# Nanobody substitutions against a Costars domain-containing protein

The target is a Costars domain-containing protein from Agaricales, possibly just one domain of it: MRWRFEVRVRTLFLLQMSLNTAHEIEILKNAIKDNGTTGSDGKKSVAYGILFDKTANTLEALNGTLRAAKRQKKVAFDAELLMMPRDKDVQVTLLED

The starting nanobody, numbered sequentially along its chain: QVQLVESGGGLVQAGGSLRLSCAASGYTSSIDAMGWFRQAPGKEREGVAAMLSRSGSTLYADSVKGRFTISRDKGKNTVYLQMDSLKPEDTATYYCAAIYLTPSLRLSYQWGQGTQVTVSS

Computed backbone of the complex, before any changes:
Amino acid sequence: MRWRFEVRVRTLFLLQMSLNTAHEIEILKNAIKDNGTTGSDGKKSVAYGILFDKTANTLEALNGTLRAAKRQKKVAFDAELLMMPRDKDVQVTLLED
Amino acid sequence: QVQLVESGGGLVQAGGSLRLSCAASGYTSSIDAMGWFRQAPGKEREGVAAMLSRSGSTLYADSVKGRFTISRDKGKNTVYLQMDSLKPEDTATYYCAAIYLTPSLRLSYQWGQGTQVTVSS
Repeated sequence: MRWRFEVRVRTLFLLQMSLNTAHEIEILKNAIKDNGTTGSDGKKSVAYGILFDKTANTLEALNGTLRAAKRQKKVAFDAELLMMPRDKDVQVTLLED
Repeated sequence: QVQLVESGGGLVQAGGSLRLSCAASGYTSSIDAMGWFRQAPGKEREGVAAMLSRSGSTLYADSVKGRFTISRDKGKNTVYLQMDSLKPEDTATYYCAAIYLTPSLRLSYQWGQGTQVTVSS
């Protein structure tokens, strides 16, 4: 059975999500720590718009890195798809330093 | 959101070549992949080629593999489709797409306006 192109694209994404993206996740975590504010629970949060701007030259696919970090329970944010400028104020919280 | 501008379409003889360009502007660092799709009259839009933004990995439809090459510039905001050994059946409107993978693992698209490619026999 020949798979449709869109299924093949999604499969390639999934294979690359299973590959270790530890370097990009460390860049993301450092950007949150460097640019965020500490809440009463001791955790750092930063607006998506700030993160978008601060990682523009260091992360090639910010949303892919955010998705991987969320699945690993290293960050939290309340959105299905983060898009600029719509979601500039959505908070991204660092869960695991 | 992004803006996508295609160029490079035209009329070409069978066996000829064309190079399409797609310039992305706006909030481009949120894009998970860039791709080319095409639609001939009376047919459904079909995928042609894609390149993942993070890895640069490429994928091609079987009908174009070995003849078409997707590439991007150093800045990664412009993608190209080099189309060689063109056939009349490659005649279509070609669309650039920005492709997003949602957290629910579905694909979401933003489309360019399209550029016409016509291959005469």

All structures and effects on binding described here are computed, and none has been tested experimentally.

## 1. S30->R + L52->I + P103->L

The binder's S30 (CDR1) only grazes the target, its L52 (CDR2) rests on target L12, F13 and Q16, and its P103 (CDR3) on target E80. The variant is computed to be favorable and becomes the best design so far.

R30 reaches target F52 and L62, while I52 gives up Q16. L103 lies against target R67, K70, F77 and E80, with backbone hydrogen bonds to R71 and E80. Leucine offers more nonpolar surface and the backbone NH that proline lacks, a plausible advantage, though no substitution is isolated.

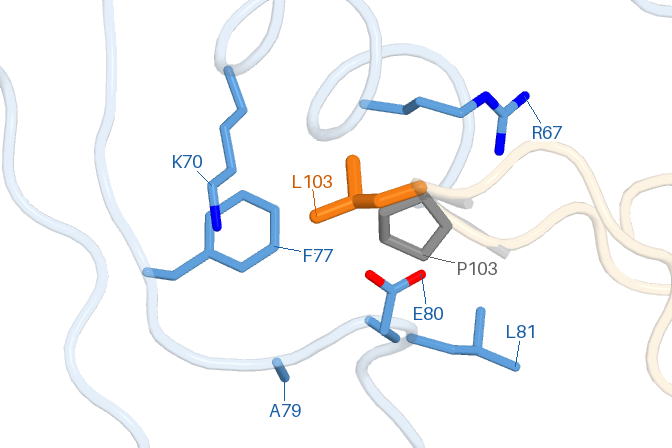
P103->L near target R67, K70, F77 and E80, with the old side chain gray, the new one orange and target residues blue. Each close-up shows one of several predicted models, with close polar atoms joined by dashes; the text follows the consensus of the predictions, so the two can differ.

## 2. Y100->I + L101->S

In CDR3, Y100 covers target L81 and M83, while L101 touches target F13 and R67. A large predicted loss follows.

The variant has no reliable placement on the target. Both side chains shrink and one turns polar, which probably removes useful hydrophobic packing.

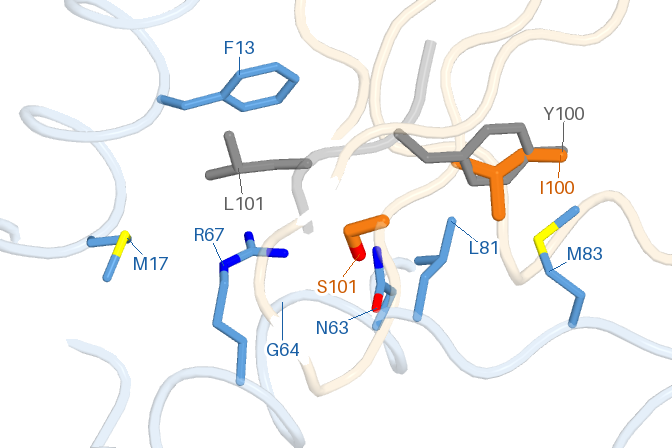
Y100->I and L101->S, laid onto the earlier design's pose, near target F13, R67, L81 and M83.

## 3. I52->L + Y100->F + L101->I

Binder I52 sits on target L12 and F13, Y100 on L81 and M83, and L101 on F13 and R67. These conservative substitutions are computed to be unfavorable.

L52 regains target Q16, and F100 keeps tyrosine's partners. I101 retains its backbone hydrogen bond to R67 but stops packing against it, and binder A33 and L107 leave target F13. These shifts do not single out a cause.

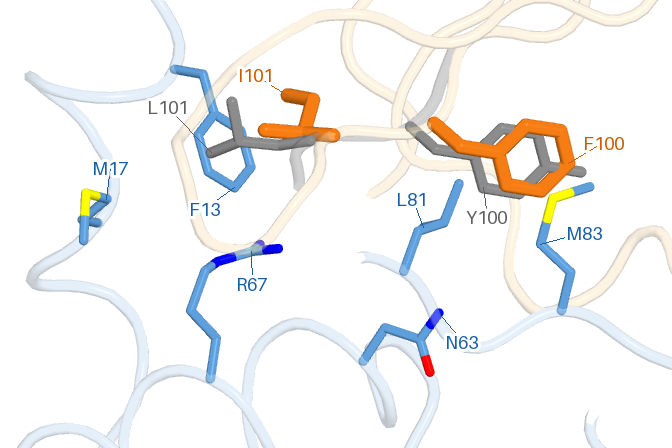
L101->I and Y100->F beside target F13, R67, L81 and M83.

## 4. R30->T + L101->I

Binder R30 lies against target F52 and L62, and L101 against target F13 and R67. The result is a predicted gain, and this variant is carried forward as the best design so far.

T30 keeps only F52, I101 behaves as in variant 3, and binder L105 picks up target R10. Compact threonine may suit the aromatic F52 better than a long, charged arginine. Since I101 appears in both variants, the earlier loss more likely involves L52 or F100.

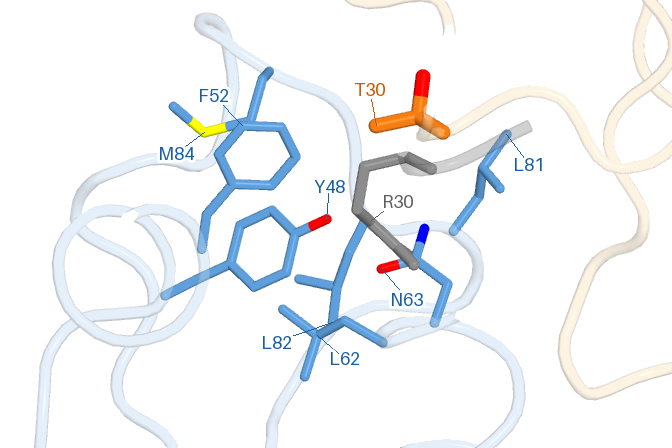
R30->T among target Y48, F52, L62 and N63.

## 5. Y27->W + D32->L + L107->V

In CDR1, Y27 contacts target F52, M84 and P85, while D32 touches target F13 and forms a salt bridge with R67. L107 (CDR3) meets target E6 and V9. The combination is computed to be strongly unfavorable.

No dependable binding pose emerges. Leucine cannot form the salt bridge, but the bulkier W27 or shorter V107 could also be responsible.

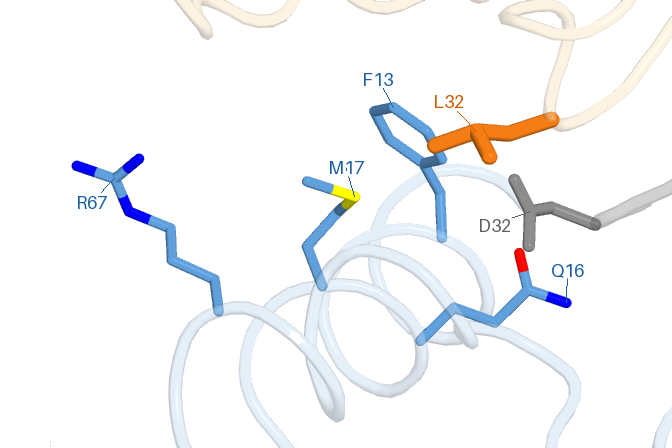
D32->L near target F13, Q16 and R67.

## 6. Y27->I + T30->I + S55->Y

Binder Y27 and T30 share target F52, and S55 (CDR2) hydrogen-bonds to target Q16. Together the substitutions give a predicted loss.

I30 adds target N63 and M83, and Y55 hydrogen-bonds to N20 and the Q16 backbone, but I27 no longer reaches P85. Tyrosine's broad ring may matter more than the added contacts.

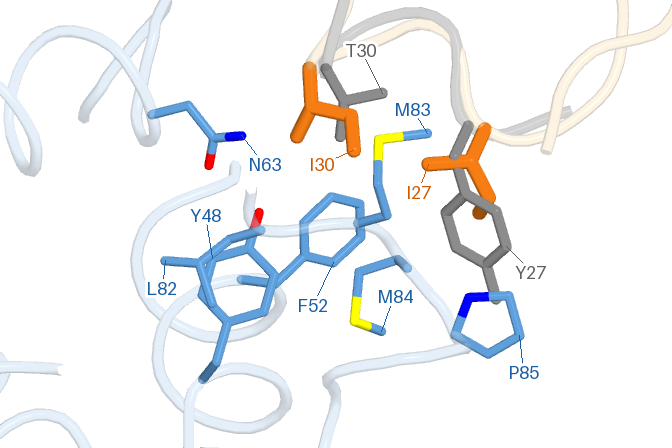
T30->I and Y27->I near target F52, N63, M83, M84 and P85.

## 7. D32->Y + T102->R + L107->V

Binder D32 pairs with target R67, T102 (CDR3) leans on target E80, and L107 contacts target E6 and V9. The predicted loss is large.

The complex cannot be modeled with confidence, so any pairing of R102 with E80 remains speculative. As in variant 5, the aspartate is removed and position 107 shortened, leaving both under suspicion.

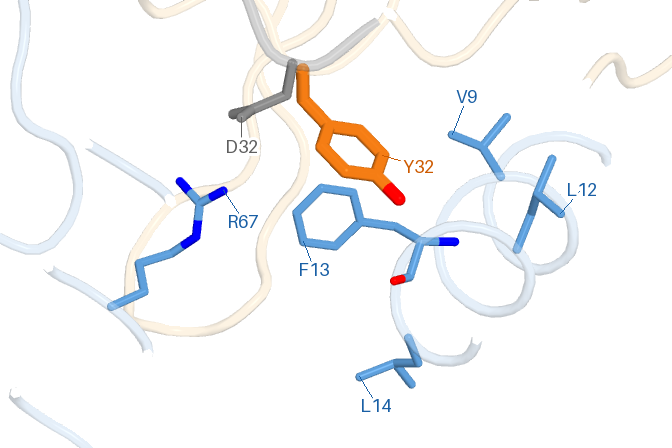
D32->Y, superimposed on the earlier design's pose, near target F13 and R67.

## 8. D32->Y + L59->Y + S104->N

Besides the salt-bridging D32, this variant replaces L59 (CDR2), which lies along target F5, R8, V9 and L12, and S104 (CDR3), which hydrogen-bonds to target E80. It is computed to be highly unfavorable.

Its position on the target is unresolved. L107 is intact here, which strengthens the case against Y32, although Y59 could also crowd the target helix.

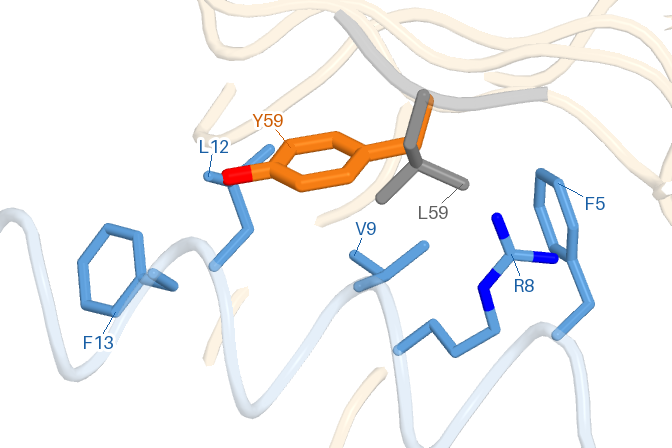
L59->Y, laid onto the earlier design's pose, beside target F5, R8, V9 and L12.

## 9. L103->G + S104->Q

Binder L103 nestles among target R67, K70, F77 and E80, and its neighbor S104 hydrogen-bonds to E80. Replacing both brings a large predicted loss.

G103 keeps only its backbone bond to E80, which Q104 scarcely reaches. Glycine probably leaves the pocket empty and loosens the loop, while glutamine may be too long to mimic serine.

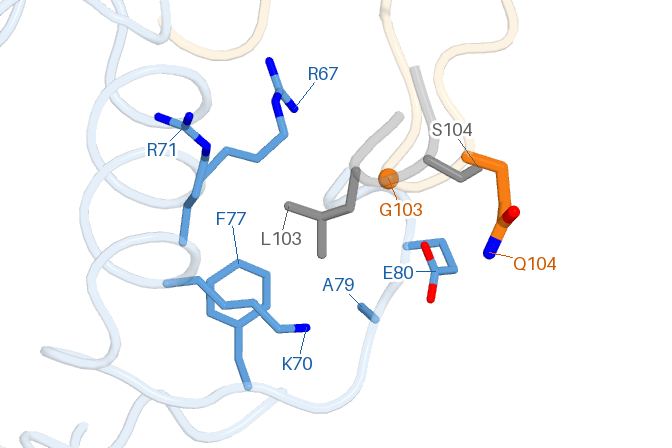
L103->G and S104->Q near target R67, K70, R71, F77 and E80.

## 10. Y27->L + S57->V + I101->T

Binder Y27 spans target F52, M84 and P85, S57 (CDR2) touches L12 and hydrogen-bonds to Q16, and I101 rests on F13. The variant is computed to be very unfavorable.

L27 loses P85, and V57 has no hydroxyl for Q16. T101 keeps isoleucine's partners, but binder Y100 loses target M83, and L103 loses F77 and its bond to R71. Several weakened sites seem to outweigh new contacts at target F13 and M17.

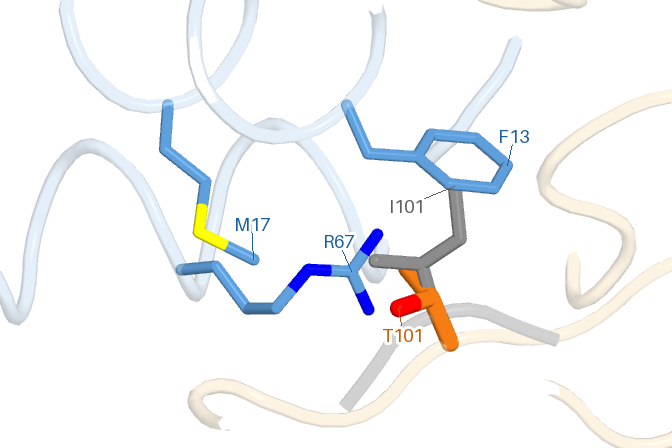
I101->T beside target F13, M17 and R67.

## 11. S55->H + I101->F

Binder S55 hydrogen-bonds to target Q16, and I101 contacts target F13, with a backbone bond to R67. This pair yields a predicted loss.

H55 touches Q16 without the hydrogen bond, while F101 extends to target V9 and R10. The missing bond or a poorly fitting ring could offset that extra packing.

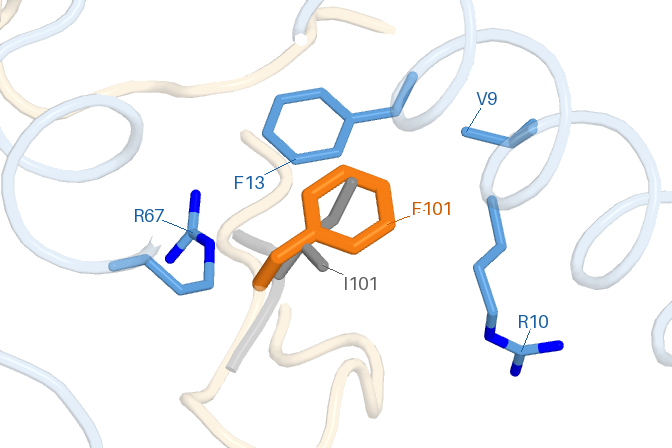
I101->F near target V9, R10, F13 and R67.

## 12. Y100->M + L105->Q

In CDR3, Y100 covers target L81 and M83, and L105 meets target R10 and L14. The substitutions are computed to be strongly unfavorable.

M100 retains only L81. Q105 keeps both partners but brings a polar amide next to L14, so poorer hydrophobic packing at either site is a plausible cause.

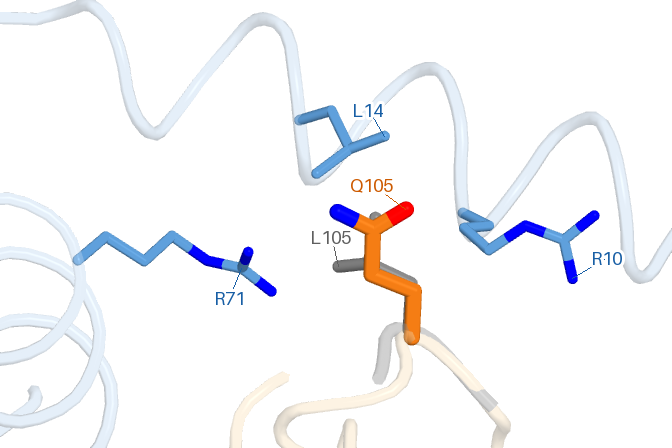
L105->Q beside target R10, L14 and R71.

## 13. D32->N + I101->L

Binder D32 and I101 both contact target F13, and D32 pairs with R67. The outcome is a predicted loss.

N32 stays on F13 without the salt bridge, L101 packs against R67 again, and binder L103 loses its bond to target R71. Asparagine nearly matches aspartate in shape, pointing to the charge as important, though the return to L101 may contribute.

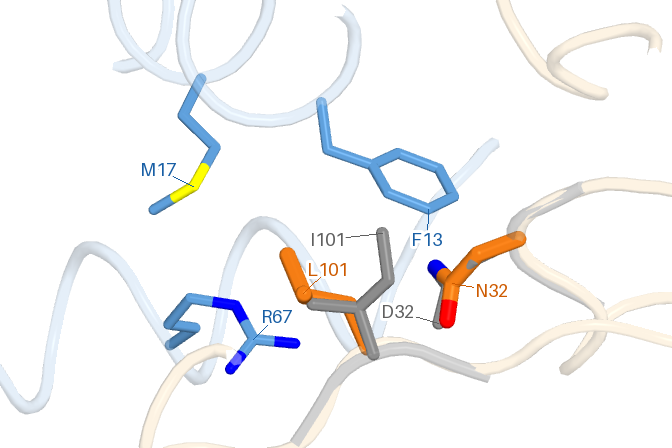
I101->L and D32->N near target F13, M17 and R67.

## 14. T30->S + D32->N + I101->L

The previous pair is joined by a substitution at binder T30, which touches target F52. Relative to the best design so far, the predicted loss is large.

S30 only brushes the target, the salt bridge is absent, and L101 loses its contacts with R67. Only T30->S separates this variant from the milder loss of variant 13, suggesting that threonine's methyl group provides useful packing on F52.

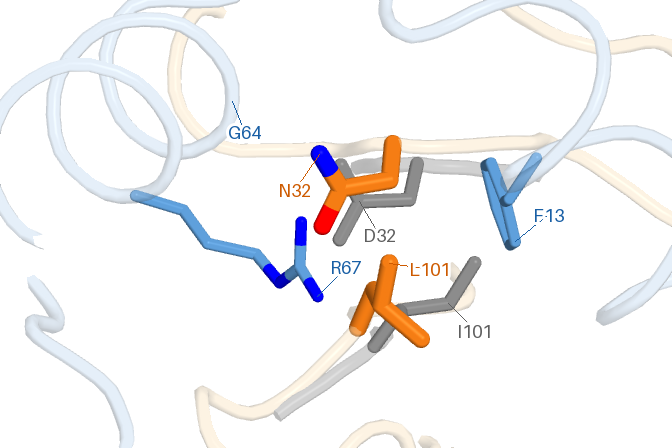
I101->L and D32->N near target F13, G64 and R67.

## 15. Y27->R + S104->K + L107->I

Binder Y27 lies on target F52, M84 and P85, S104 bonds to E80, and L107 meets E6 and V9. The set is computed to be highly unfavorable.

Modeling finds no trustworthy pose. Arginine may suit the nonpolar patch poorly, and lysine, despite complementing E80 in charge, may not fit where serine does.

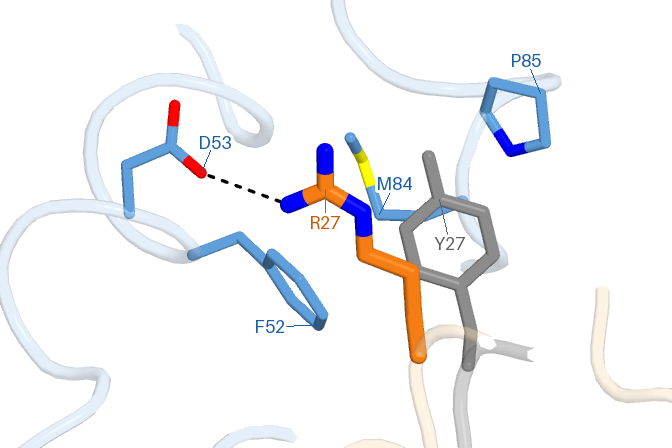
Y27->R near target F52, M84 and P85.

## 16. D32->W + S108->D

Binder D32 contacts target F13 and R67, whereas S108 (CDR3) hardly reaches target L81. A large predicted loss results.

The binding arrangement is uncertain. Exchanging a salt bridge for a bulky indole is the likelier problem, although the new charge at 108 is not tested separately.

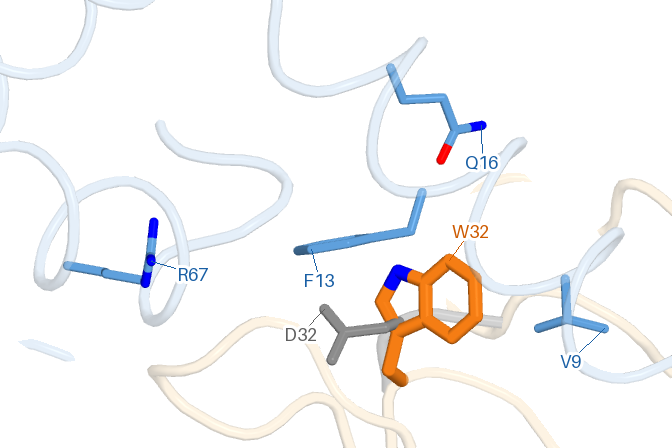
D32->W near target V9, F13, Q16 and R67.

## 17. Y100->W + L103->P + L105->G

Binder Y100 covers target L81 and M83, L103 occupies the pocket by F77, and L105 touches R10 and L14. The variant is computed to be very unfavorable.

No convincing pose is found. Proline removes a backbone donor, glycine removes a side chain, and tryptophan adds bulk, any of which could disturb CDR3.

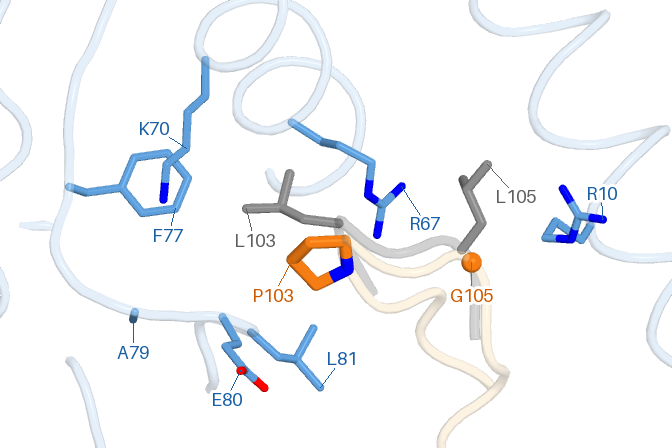
L103->P and L105->G near target R10, R67, K70, F77 and E80.

## What the predictions favor

The best design overall is variant 4, which carries S30->T + L52->I + L101->I + P103->L. It shows a large predicted gain over the start, with a moderately confident modeled interface.

Its sequence: QVQLVESGGGLVQAGGSLRLSCAASGYTSTIDAMGWFRQAPGKEREGVAAMISRSGSTLYADSVKGRFTISRDKGKNTVYLQMDSLKPEDTATYYCAAIYITLSLRLSYQWGQGTQVTVSS

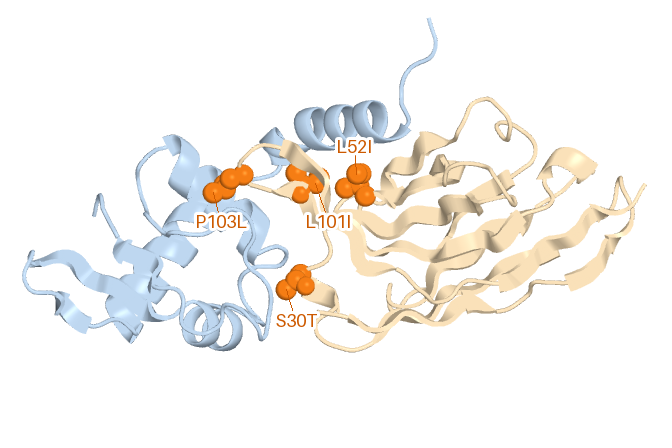
The final complex, with the target pale blue, the binder pale orange and side chains that differ from the start as orange spheres.

Because the substitutions come in groups, most preferences are inferences. Along the target helix bearing F5, V9, L12, F13 and L14, the predictions favor hydrophobic binder residues: F37, I52, L59, I101, L105 and L107. They also favor leucine at binder 103, in the pocket by target F77. Around target F52 and L81 to P85, they favor tyrosines at binder 27 and 100 and a compact threonine at 30.

The favored polar contacts are binder D32 with target R67, small serines at 55 and 57 with target Q16, and S104 with target E80. Binder R54 and D62 form modeled salt bridges with target E24 and R8, but are never varied.

The predictions argue against removing the charge at binder 32, replacing either tyrosine, enlarging the contacting serines, putting glycine or proline at 103, or making 101 or 105 polar. Extra contacts alone do not ensure a predicted gain when existing packing or hydrogen bonds are given up.